Scientist: What is the target, and where on it does the binder go?

Colleague: It is a short-chain dehydrogenase from Cytophagales, possibly one domain of a longer protein. This family typically uses a nicotinamide cofactor to move hydride on or off its substrates.

Target sequence: MNNSLIIVGAGNGFSMAVARKFGSHGFKVGLISRSPDTLTRLCKELAAEGIDAYWSAADAGDSIRLASALSKLKTEMGGVSVLHYNAANIKMLDILEETPESLAEDFRINIAHAVLSVQLLHQELKTSKGAVLLTGGGLSAYPLSSLGSLSIGKAGLRSLAIMLHERLAEEGIFVGVITVGGLIAPESPTHSPEILAEKLWLFYKSRSKSELIS

The site is mostly loop. One stretch runs from Tyr142 to Leu147, rich in leucine and serine; another holds Met92 and Asp94, with Glu97 on a helix close by in sequence. Gly181 to Leu183 add a third loop, and Val180 and Ile213 come from strands.

Scientist: And the binder?

Colleague: A minibinder of 65 residues, whose helix 1 and helix 2 supply the positions we'll discuss.

Starting design: NRAKREATRLPDRRIRQLIADWRAAGGEGDPELEEQLYDAVLQLAQEVVARMYEIEAEDRRRRGQ

In silico complex, binder last:
């Protein structure tokens, strides 16, 4: 069985807790983000915990680099059974201040390249009877005009989860979005990275529905 | 519904004001000020989300859900 997780948009907080949670269950872990220095440090931390960790640097908004990173990790890890798409452009700009070009760039990161990542890994996910896990947020249901592009992105990601959950079910691939409804903070009794990672793990194991509201 | 609209409108205004104040203080390009803005804005956005979930839960109870 090919237990391997790729995280697109890896960082210290939630995604690192996810890497640790899946790794503690025997998954190889592959991290994608923009910074080689950060990725090197994070992978050293995982390796010190006995987790088989890999990385490839790419900006999630750059389709060519992202495709190359996914291909490299797929090869190095001997396959992919879970994709966690955690990348987002968190932009604090009122919707009436946006340009079409800026919104389109955000759309690539927040939505389109989640689709691209699934397309590029489709055969691996089909073969492994694997999963796609998306990081959503409450702005999907309760958008704010002051966070316009991000709100649109979270709404699009929820729609994507619903569509892909149904579209890929007959191929044995689970697709779900964890809709984070609280501020992720180390000391949070309800939304610490570790609590959310545990919820994501159980969500993955249950394979029951397209959205987990946390 | 009016309760849901009111729950978003005031925080949305406060977020826009925080961003305006941050710009006026020269916050663009200052990593520390950007992080402070990020934390304050996300806290307000979270308050909206939490309040909306509470309103929905209350509505379900009234309908006998």
């Amino acid at each position: 069985m090919n237990n391997s997780l790729i995280i697109v948009g890896a960082g210290n907080g939630f995604s690192m807790a996810v890497a640790r949670k899946f790794g503690s269950h025997g998954f190889k872990v592959g991290l994608i983000s923009r910074s080689p220095d950060t990725l090197t440090r994070l992978c050293k931390e995982l390796a010190a915990e006995g987790i088989d960790a890999y990385w490839s640097a790419a900006d999630a908004g750059d389709s060519i680099r992202l495709a190359s990173a996914l291909s490299k990790l797929k090869t190095e890890m001997g396959g992919v059974s879970v994709l966690h798409y955690n990348a987002a452009n968190i932009k604090m700009l009122d919707i009436l201040e946006e340009t079409p070009e800026s919104l389109a760039e955000d759309f690539r990161i927040n939505i389109a390249h989640a689709v691209l990542s699934v397309q590029l890994l489709h055969q691996e996910l089909k073969t492994s009877k694997g999963a796609v896990l998306l990081t959503g947020g409450g702005l999907s249901a309760y958008p704010l005009s002051s966070l316009g592009s991000l709100s649109i992105g979270k709404a699009g990601l929820r729609s994507l989860a619903i569509m892909l959950h149904e579209r890929l079910a007959e191929e044995g691939i689970f697709v779900g979005v964890i809709t984070v409804g609280g501020l992720i903070a180390p000391e949070s009794p309800t939304h610490s990275p570790e609590i959310l990672a545990e919820k994501l793990w159980l969500f993955y194991k249950s394979r029951s529905k397209s959205e987990l509201i946390s | 519904n009016r309760a849901k609209r009111e729950a978003t409108r005031l925080p949305d205004r406060r977020i826009r004001q925080l961003i305006a104040d941050w710009r006026a203080a020269g916050g663009e390009g200052d990593p520390e000020l950007e992080e402070q803005l990020y934390d304050a804005v996300l806290q307000l956005a979270q308050e909206v989300v939490a309040r909306m979930y509470e309103i929905e839960a209350e509505d379900r109870r009234r309908r006998g859900q």

It has no trustworthy predicted placement on the target, so its contacts can't be read. Every structure and every binding verdict here comes out of a model, not an experiment. Each round edits the incumbent, and only an edit set predicted to bind better replaces it.

Scientist: Round 1 makes two edits on helix 2, Gln46 to Ser and Glu56 to Val. What is the predicted effect on complex formation?

Colleague: Predicted to leave it unaffected, so the start remains the incumbent. Neither residue has a reliable contact before or after, so the contacts explain nothing here.

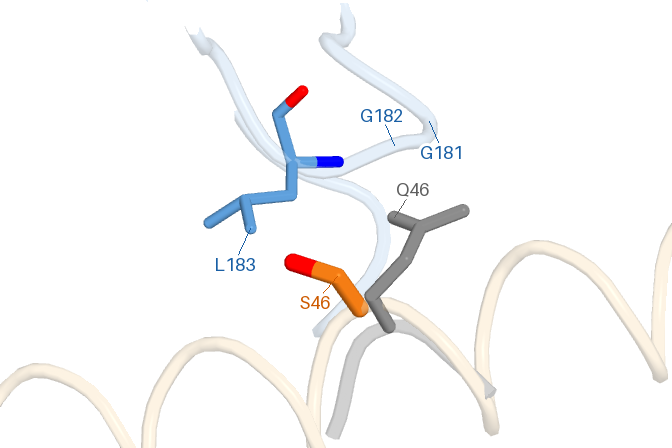
Gln46 to Ser on the binder, old side chain gray and new one orange, with target residues Gly181, Gly182 and Leu183 in blue. The close-ups each come from a single predicted structure, whose polar contacts are dashed; the text follows the consensus of the predictions, so the two can differ.

Scientist: Round 2 tries Ile15 to Ser on helix 1 and Glu56 to Lys on helix 2. Might this variant bind more poorly?

Colleague: Yes, poorer binding is expected, and the edits are dropped. Again there is no dependable placement on either side. Serine swaps a greasy side chain for a small polar one, and lysine reverses a charge; either might be to blame.

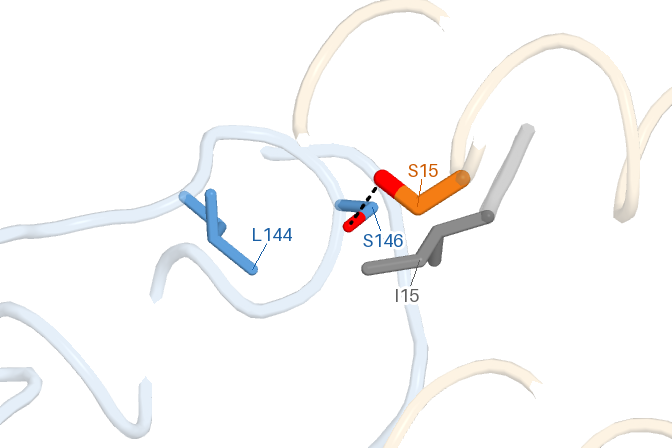
Ile15 to Ser on the binder, with target residues Leu144 and Ser146.

Scientist: Round 3 has Arg16 to Asn on helix 1 and Leu37 to Met on helix 2. Does that do anything to binding at all?

Colleague: Not really; it's predicted neutral, and the incumbent stays. The variant does gain readable contacts: Asn16 hydrogen-bonds to the target's Asp94 and touches Ser146, while Met37 sits against Met92. Those contacts don't translate into a better prediction, and they don't tell us why.

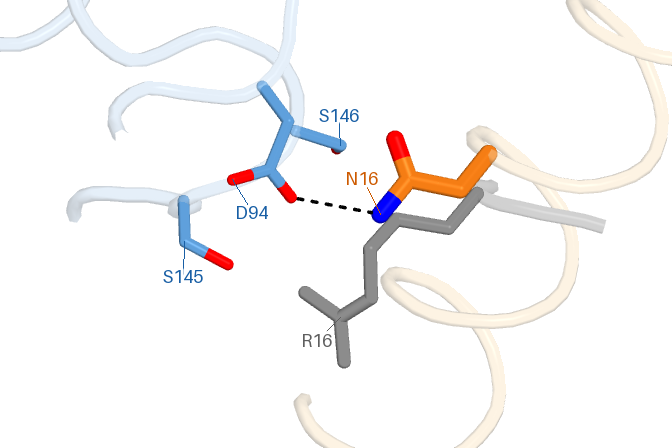
Arg16 to Asn on the binder, with target residues Asp94, Ser145 and Ser146.

Scientist: Round 4 pairs Ile15 to Ala on helix 1 with Ala45 to Leu on helix 2. Is binding gained or reduced?

Colleague: Reduced, by prediction, so the start carries on. No contacts can be read for either residue. Alanine at 15 gives up greasy bulk, which may hurt, but the larger residue at 45 changed too.

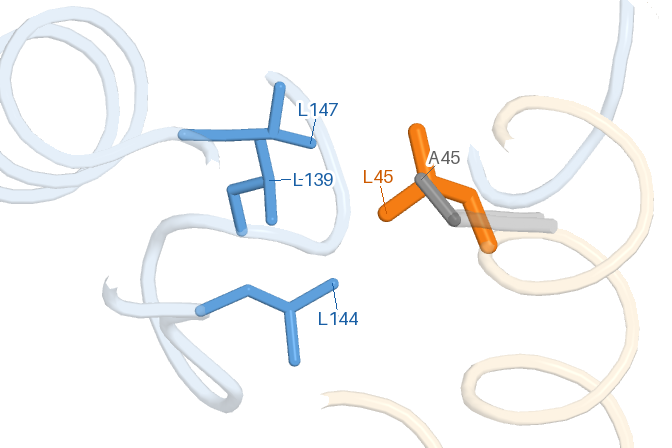
Ala45 to Leu on the binder, with target residues Leu139, Leu144 and Leu147.

Scientist: Round 5 puts two edits on helix 2, Leu37 to Asn and Glu56 to Asp. Weaker than the incumbent, or stronger?

Colleague: Probably neither; the two are predicted roughly equal, and the incumbent stands. Asn37 only grazes Met92, while Asp56 hydrogen-bonds to Tyr142 and rests against it. A polar residue is a poor partner for a methionine, which might offset what Asp56 brings.

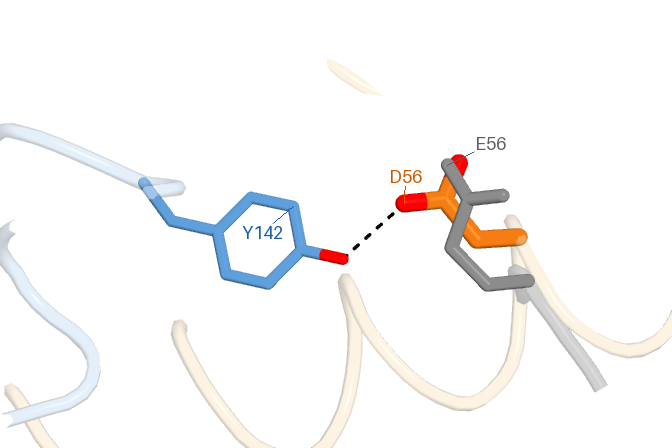
Glu56 to Asp on the binder, with target residue Tyr142.

Scientist: Round 6 changes Arg16 to Lys on helix 1 and Leu37 to Met on helix 2. What is predicted for complex formation?

Colleague: No effect, so nothing is carried forward. Both edits are conservative, one keeping the positive charge and the other the greasy character. No reliable contacts appear.

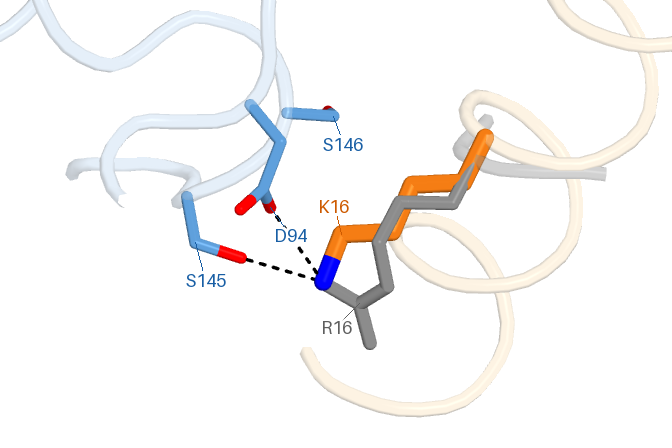
Arg16 to Lys on the binder, with target residues Asp94, Ser145 and Ser146.

Scientist: Round 7 places two phenylalanines on helix 2, Gln46 to Phe and Val48 to Phe. Might that variant bind more poorly?

Colleague: No; it should bind better, and it becomes the incumbent. The model now gives a confident placement. Phe46 lies against Val180, Gly182 and Leu183, and Phe48 against Tyr142 and Leu144. Large aromatic side chains probably suit these greasy surfaces, though the round can't divide the credit between them.

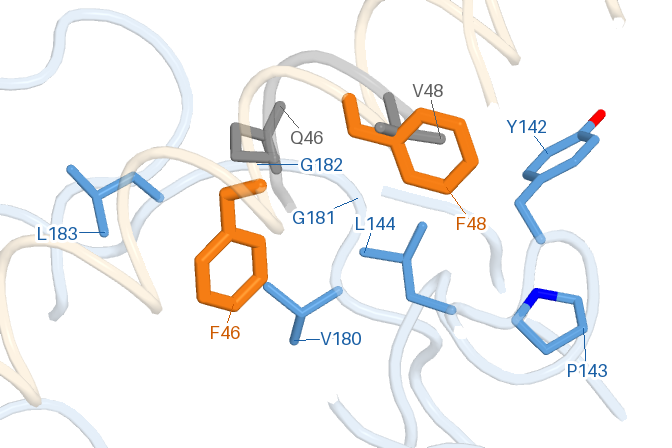
Gln46 to Phe and Val48 to Phe on the binder, with target residues Tyr142, Leu144, Val180 and Leu183 among those drawn.

Scientist: Round 8 builds on that with Tyr38 to Leu and Gln43 to Asn, both on helix 2. Does it do anything to binding?

Colleague: Not really; it's predicted neutral, and the edits are dropped. Tyr38 touches Met92, and Leu38 touches Met92 and Ile90. Residue 43 meets Leu183 either way, and the binder's Pro11 picks up Leu144. With the old contacts kept, little change seems reasonable.

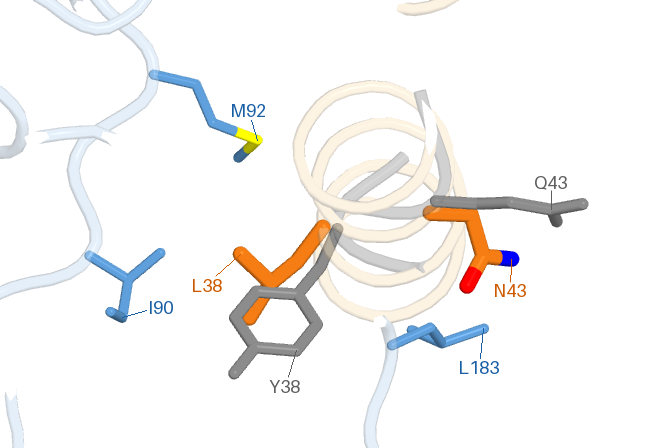
Tyr38 to Leu and Gln43 to Asn on the binder, with target residues Ile90, Met92 and Leu183.

Scientist: Round 9 stays on helix 2, with Ala45 to Pro and Phe46 to Tyr. Is binding gained or reduced?

Colleague: Reduced, and by a large margin in the prediction; the incumbent holds. Ala45 made only slight contact with Leu144 and Leu147, while Phe46 covered Val180, Gly182 and Leu183. The variant has no confident placement. Proline tends to break helices, so it is the likelier culprit, but tyrosine's added hydroxyl isn't cleared.

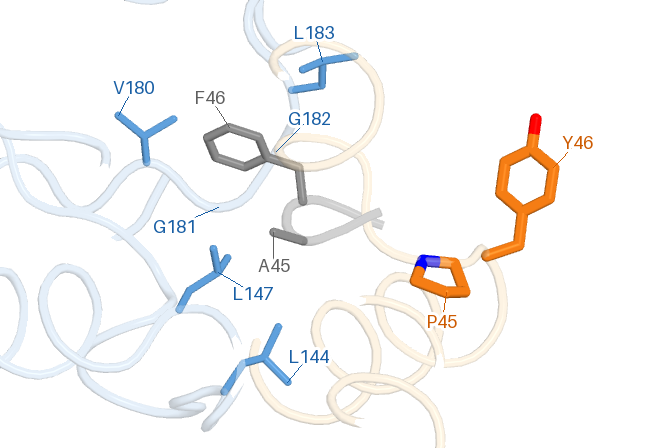
Phe46 to Tyr and Ala45 to Pro on the binder, the variant laid onto the earlier design's pose, with target residues Leu144, Leu147, Val180 and Leu183 among those drawn.

Scientist: Round 10 edits Asp12 to Met on helix 1 and Val49 to Asp on helix 2. Weaker than the incumbent, or stronger?

Colleague: Much weaker, most likely, so both are rejected. Asp12 hydrogen-bonds to Ser145 and Ser146, side chains and backbone alike, and touches Leu144. Val49 sits on Gly138 and Gly181. None of this survives with confidence. Methionine can't replace those hydrogen bonds, and aspartate puts a charge where a greasy residue sat, so either could do the damage.

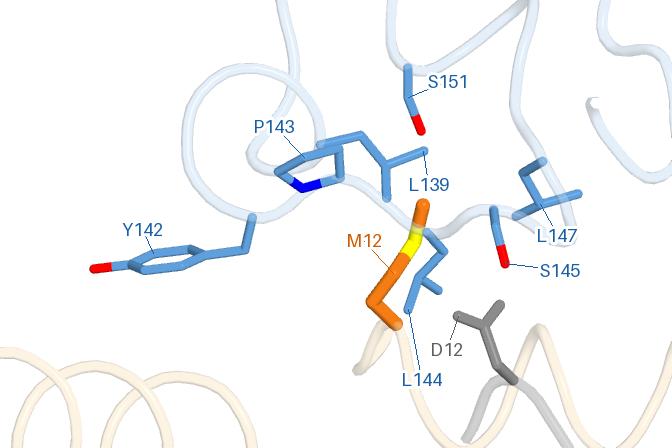
Asp12 to Met on the binder, the variant laid onto the earlier design's pose, with target residues Leu144, Ser145 and Leu147 among those drawn.

Scientist: Round 11 takes Arg23 to His on helix 1 and Gln43 to Met on helix 2. What is the predicted outcome for complex formation?

Colleague: Strongly disfavoured; the incumbent stays. Arg23 forms a salt bridge with the target's Glu97, and Gln43 touches Leu183. Both contacts vanish along with the confident placement. Histidine is often uncharged, so a weakened salt bridge is a plausible cause, though Met43 came along too.

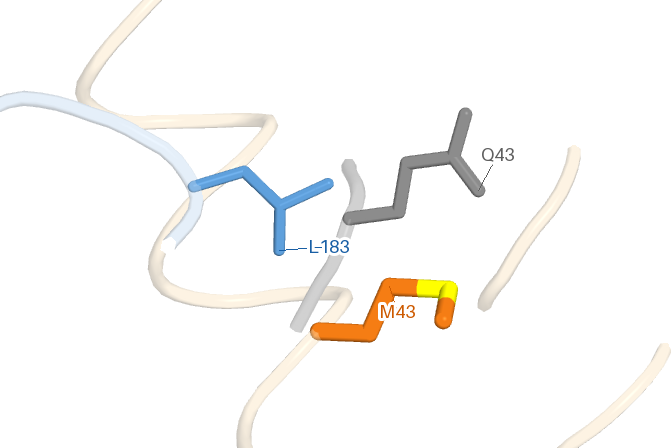
Gln43 to Met on the binder, with target residue Leu183.

Scientist: Round 12 offers Asp12 to Asn on helix 1 and Glu56 to Asp on helix 2. Might it bind more poorly?

Colleague: No; it should bind better, and it takes over as incumbent. Asn12 keeps the hydrogen bonds to Ser145 and Ser146 and the contact with Leu144, and now also packs against Ser146. Glu56 merely brushed Tyr142; Asp56 hydrogen-bonds to it and lies against it. Elsewhere Ile15 gains Leu147 and Gln43 loses Leu183. The better contacts at 12 and 56 may both help, but their shares can't be separated.

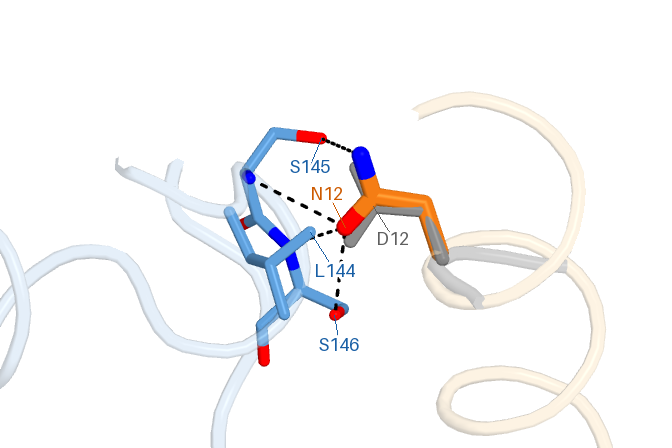
Asp12 to Asn on the binder, with target residues Leu144, Ser145 and Ser146.

Scientist: Round 13 goes for Asn12 to Leu on helix 1 and Ala50 to His on helix 2. Does that do anything to binding?

Colleague: Yes, it is predicted to weaken it severely, so Asn12 and Ala50 stay. Asn12's hydrogen bonds to the two serines are lost, as is Ala50's faint contact with Gly181, and the placement is no longer trustworthy. Leucine has no polar group to offer those serines, which may matter most, but the bulkier His50 could also contribute.

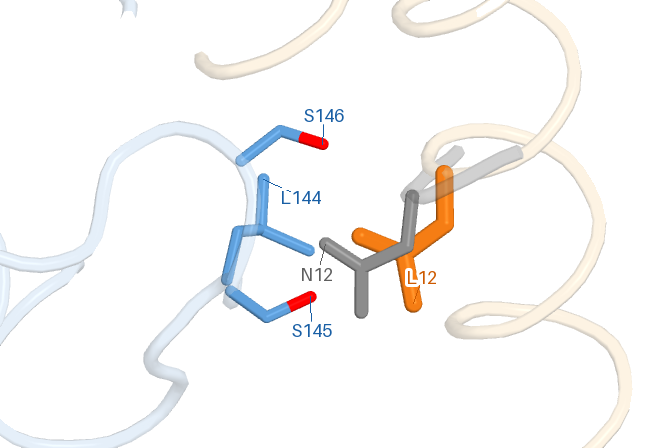
Asn12 to Leu on the binder, with target residues Leu144, Ser145 and Ser146.

Scientist: Round 14 has two valines on helix 2, Phe48 to Val and Met52 to Val. Is binding gained or reduced?

Colleague: Reduced, again heavily in the prediction, and the incumbent survives. Phe48 packs against Tyr142 and Leu144, and Met52 against Tyr142. Valine is smaller than either, so lost greasy contact around Tyr142 is the likely reason, shared between the two sites.

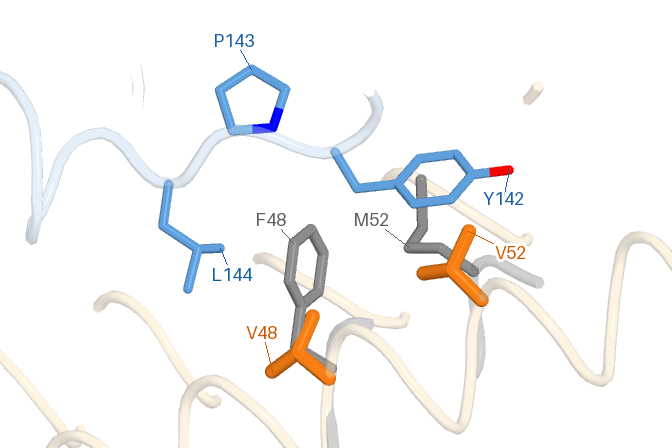
Phe48 to Val and Met52 to Val on the binder, with target residues Tyr142, Pro143 and Leu144.

Scientist: Round 15 edits Ile19 to Tyr on helix 1 and Met52 to Leu on helix 2. Weaker or stronger than the incumbent?

Colleague: Far weaker, most likely, so neither is kept. Ile19 rests on Met92 and Met52 on Tyr142, and neither contact can be confirmed afterwards. Tyrosine is much bulkier than isoleucine and may not fit. Leucine is still greasy, so its part is harder to judge.

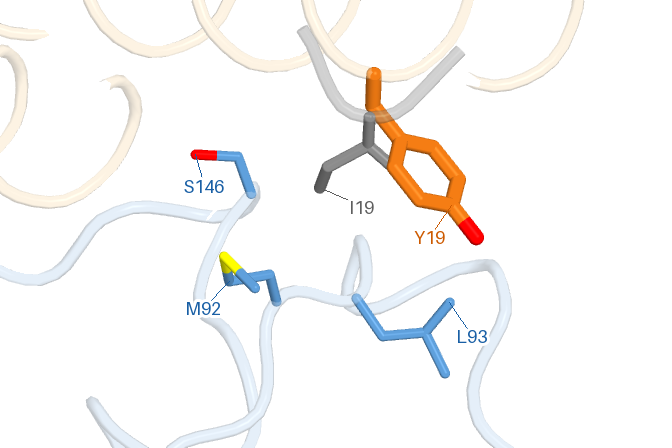
Ile19 to Tyr on the binder, with target residues Met92, Leu93 and Ser146.

Scientist: Round 16 combines two helix 1 edits, Ile15 to Leu and Arg23 to Asp. What does the prediction say about complex formation?

Colleague: Strongly disfavoured; the incumbent remains. Ile15 touches Ser146 and Leu147, and Arg23 has its salt bridge with Glu97. Aspartate there would set negative against negative, which probably outweighs the mild swap at 15, though this round alone can't prove it.

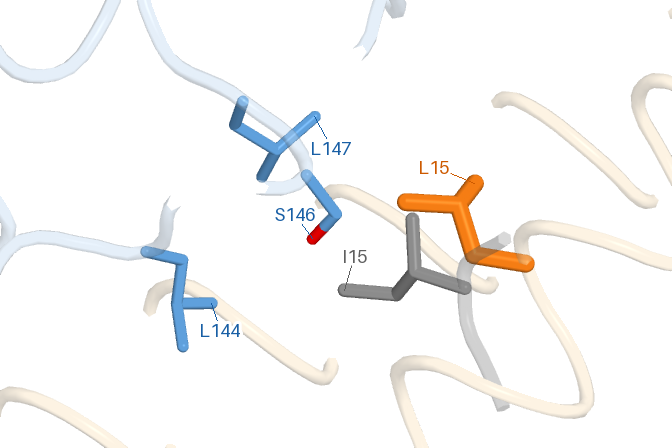
Ile15 to Leu on the binder, the variant laid onto the earlier design's pose, with target residues Leu144, Ser146 and Leu147.

Scientist: Round 17 tries Pro11 to Tyr on helix 1 and Ala45 to Ile on helix 2. Might it bind more poorly?

Colleague: No; it should bind better, and it becomes the incumbent. Residue 11 grazes Leu144 before and after. Ala45 only skimmed Leu144 and Leu147, whereas Ile45 packs firmly against Leu139 and Leu147. Asp56 gives up its packing on Tyr142. The added greasy surface at 45 is the more visible gain, but Tyr11 can't be ruled out.

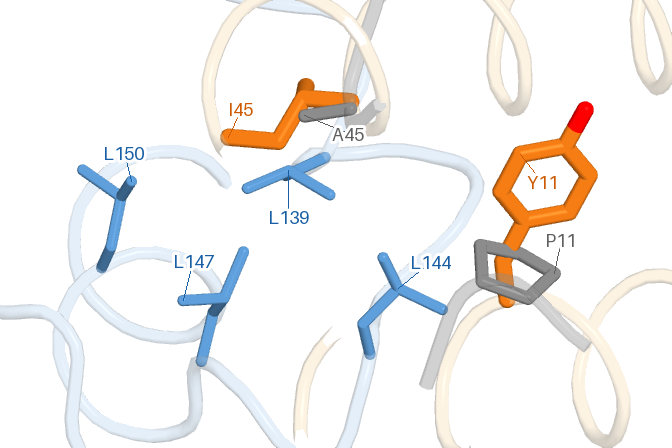
Ala45 to Ile and Pro11 to Tyr on the binder, with target residues Leu139, Leu144, Leu147 and Leu150.

Scientist: Round 18 sets Ile15 to Leu on helix 1 beside Tyr53 to Arg on helix 2. Does it do anything to binding?

Colleague: Not really; it's predicted neutral, and the incumbent is unchanged. Leu15 keeps Leu147 but loses Ser146. Arg53 keeps Tyr142 but loses Ile213, and Arg16 drops a hydrogen bond to Ser145. Those losses would suggest a decline, so the contacts don't explain the tie.

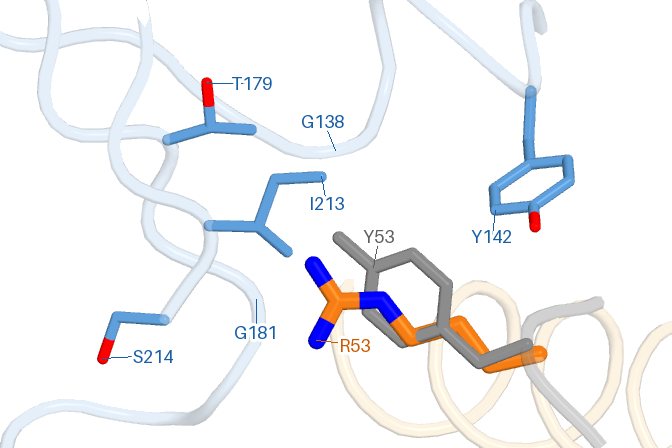
Tyr53 to Arg on the binder, with target residues Tyr142, Gly181 and Ile213 among those drawn.

Scientist: Which design comes out on top?

Colleague: The one from round 17, carrying Tyr11, Asn12, Ile45, Phe46, Phe48 and Asp56. It is predicted to bind far better than the start, with a confident interface. Whether it really binds is unknown.

Final design: NRAKREATRLYNRRIRQLIADWRAAGGEGDPELEEQLYDAVLQLIFEFVARMYEIDAEDRRRRGQ

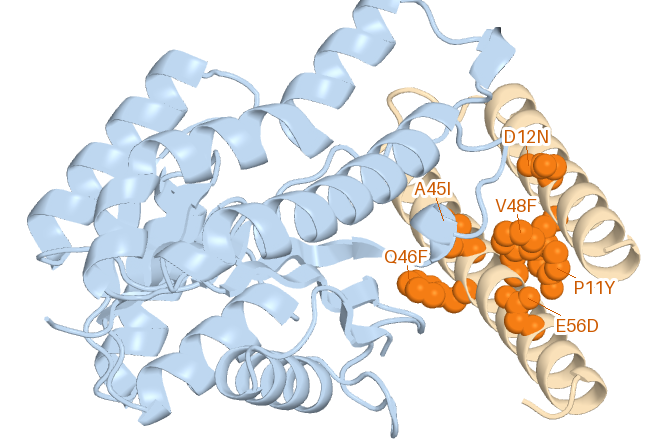
The whole final complex, target pale blue and binder pale orange, with the side chains that differ from the start shown as orange spheres.

Scientist: So what does this target want from a binder?

Colleague: The predictions favor a greasy face on helix 2. Positions 46 and 48 want phenylalanine, against Val180 to Leu183 and against Tyr142 with Leu144. Position 45 seems to want isoleucine, against Leu139 and Leu147; proline is best avoided there. Val49 meets Gly138, and a charge in its place looks risky. Met52 sits on Tyr142, and both rounds that replaced it fell badly, each with a second edit.

Scientist: And helix 1?

Colleague: Position 12 wants a small polar side chain that can hydrogen-bond to Ser145 and Ser146. Asparagine and aspartate both manage it, while both greasy replacements came with steep predicted losses. Position 23 wants arginine, for Glu97. Position 15 favors a sizeable greasy residue: isoleucine is the safe choice, leucine looks tolerable, and serine and alanine each appeared in a poorer variant. Ile19 suits Met92, and tyrosine there is doubtful.

Scientist: Where is there freedom?

Colleague: Position 38 accepts tyrosine or leucine near Met92, and 53 seems to accept tyrosine or arginine beside Tyr142. Aspartate at 56 gains a hydrogen bond to Tyr142, though its own effect on binding was never isolated; lysine there appeared only in a poorer variant. Arg16 pairs with Asp94 in the final model, but its replacements were tested only on the unplaced start, so they say little. Since every round changed two residues, these are leanings, best tested one edit at a time.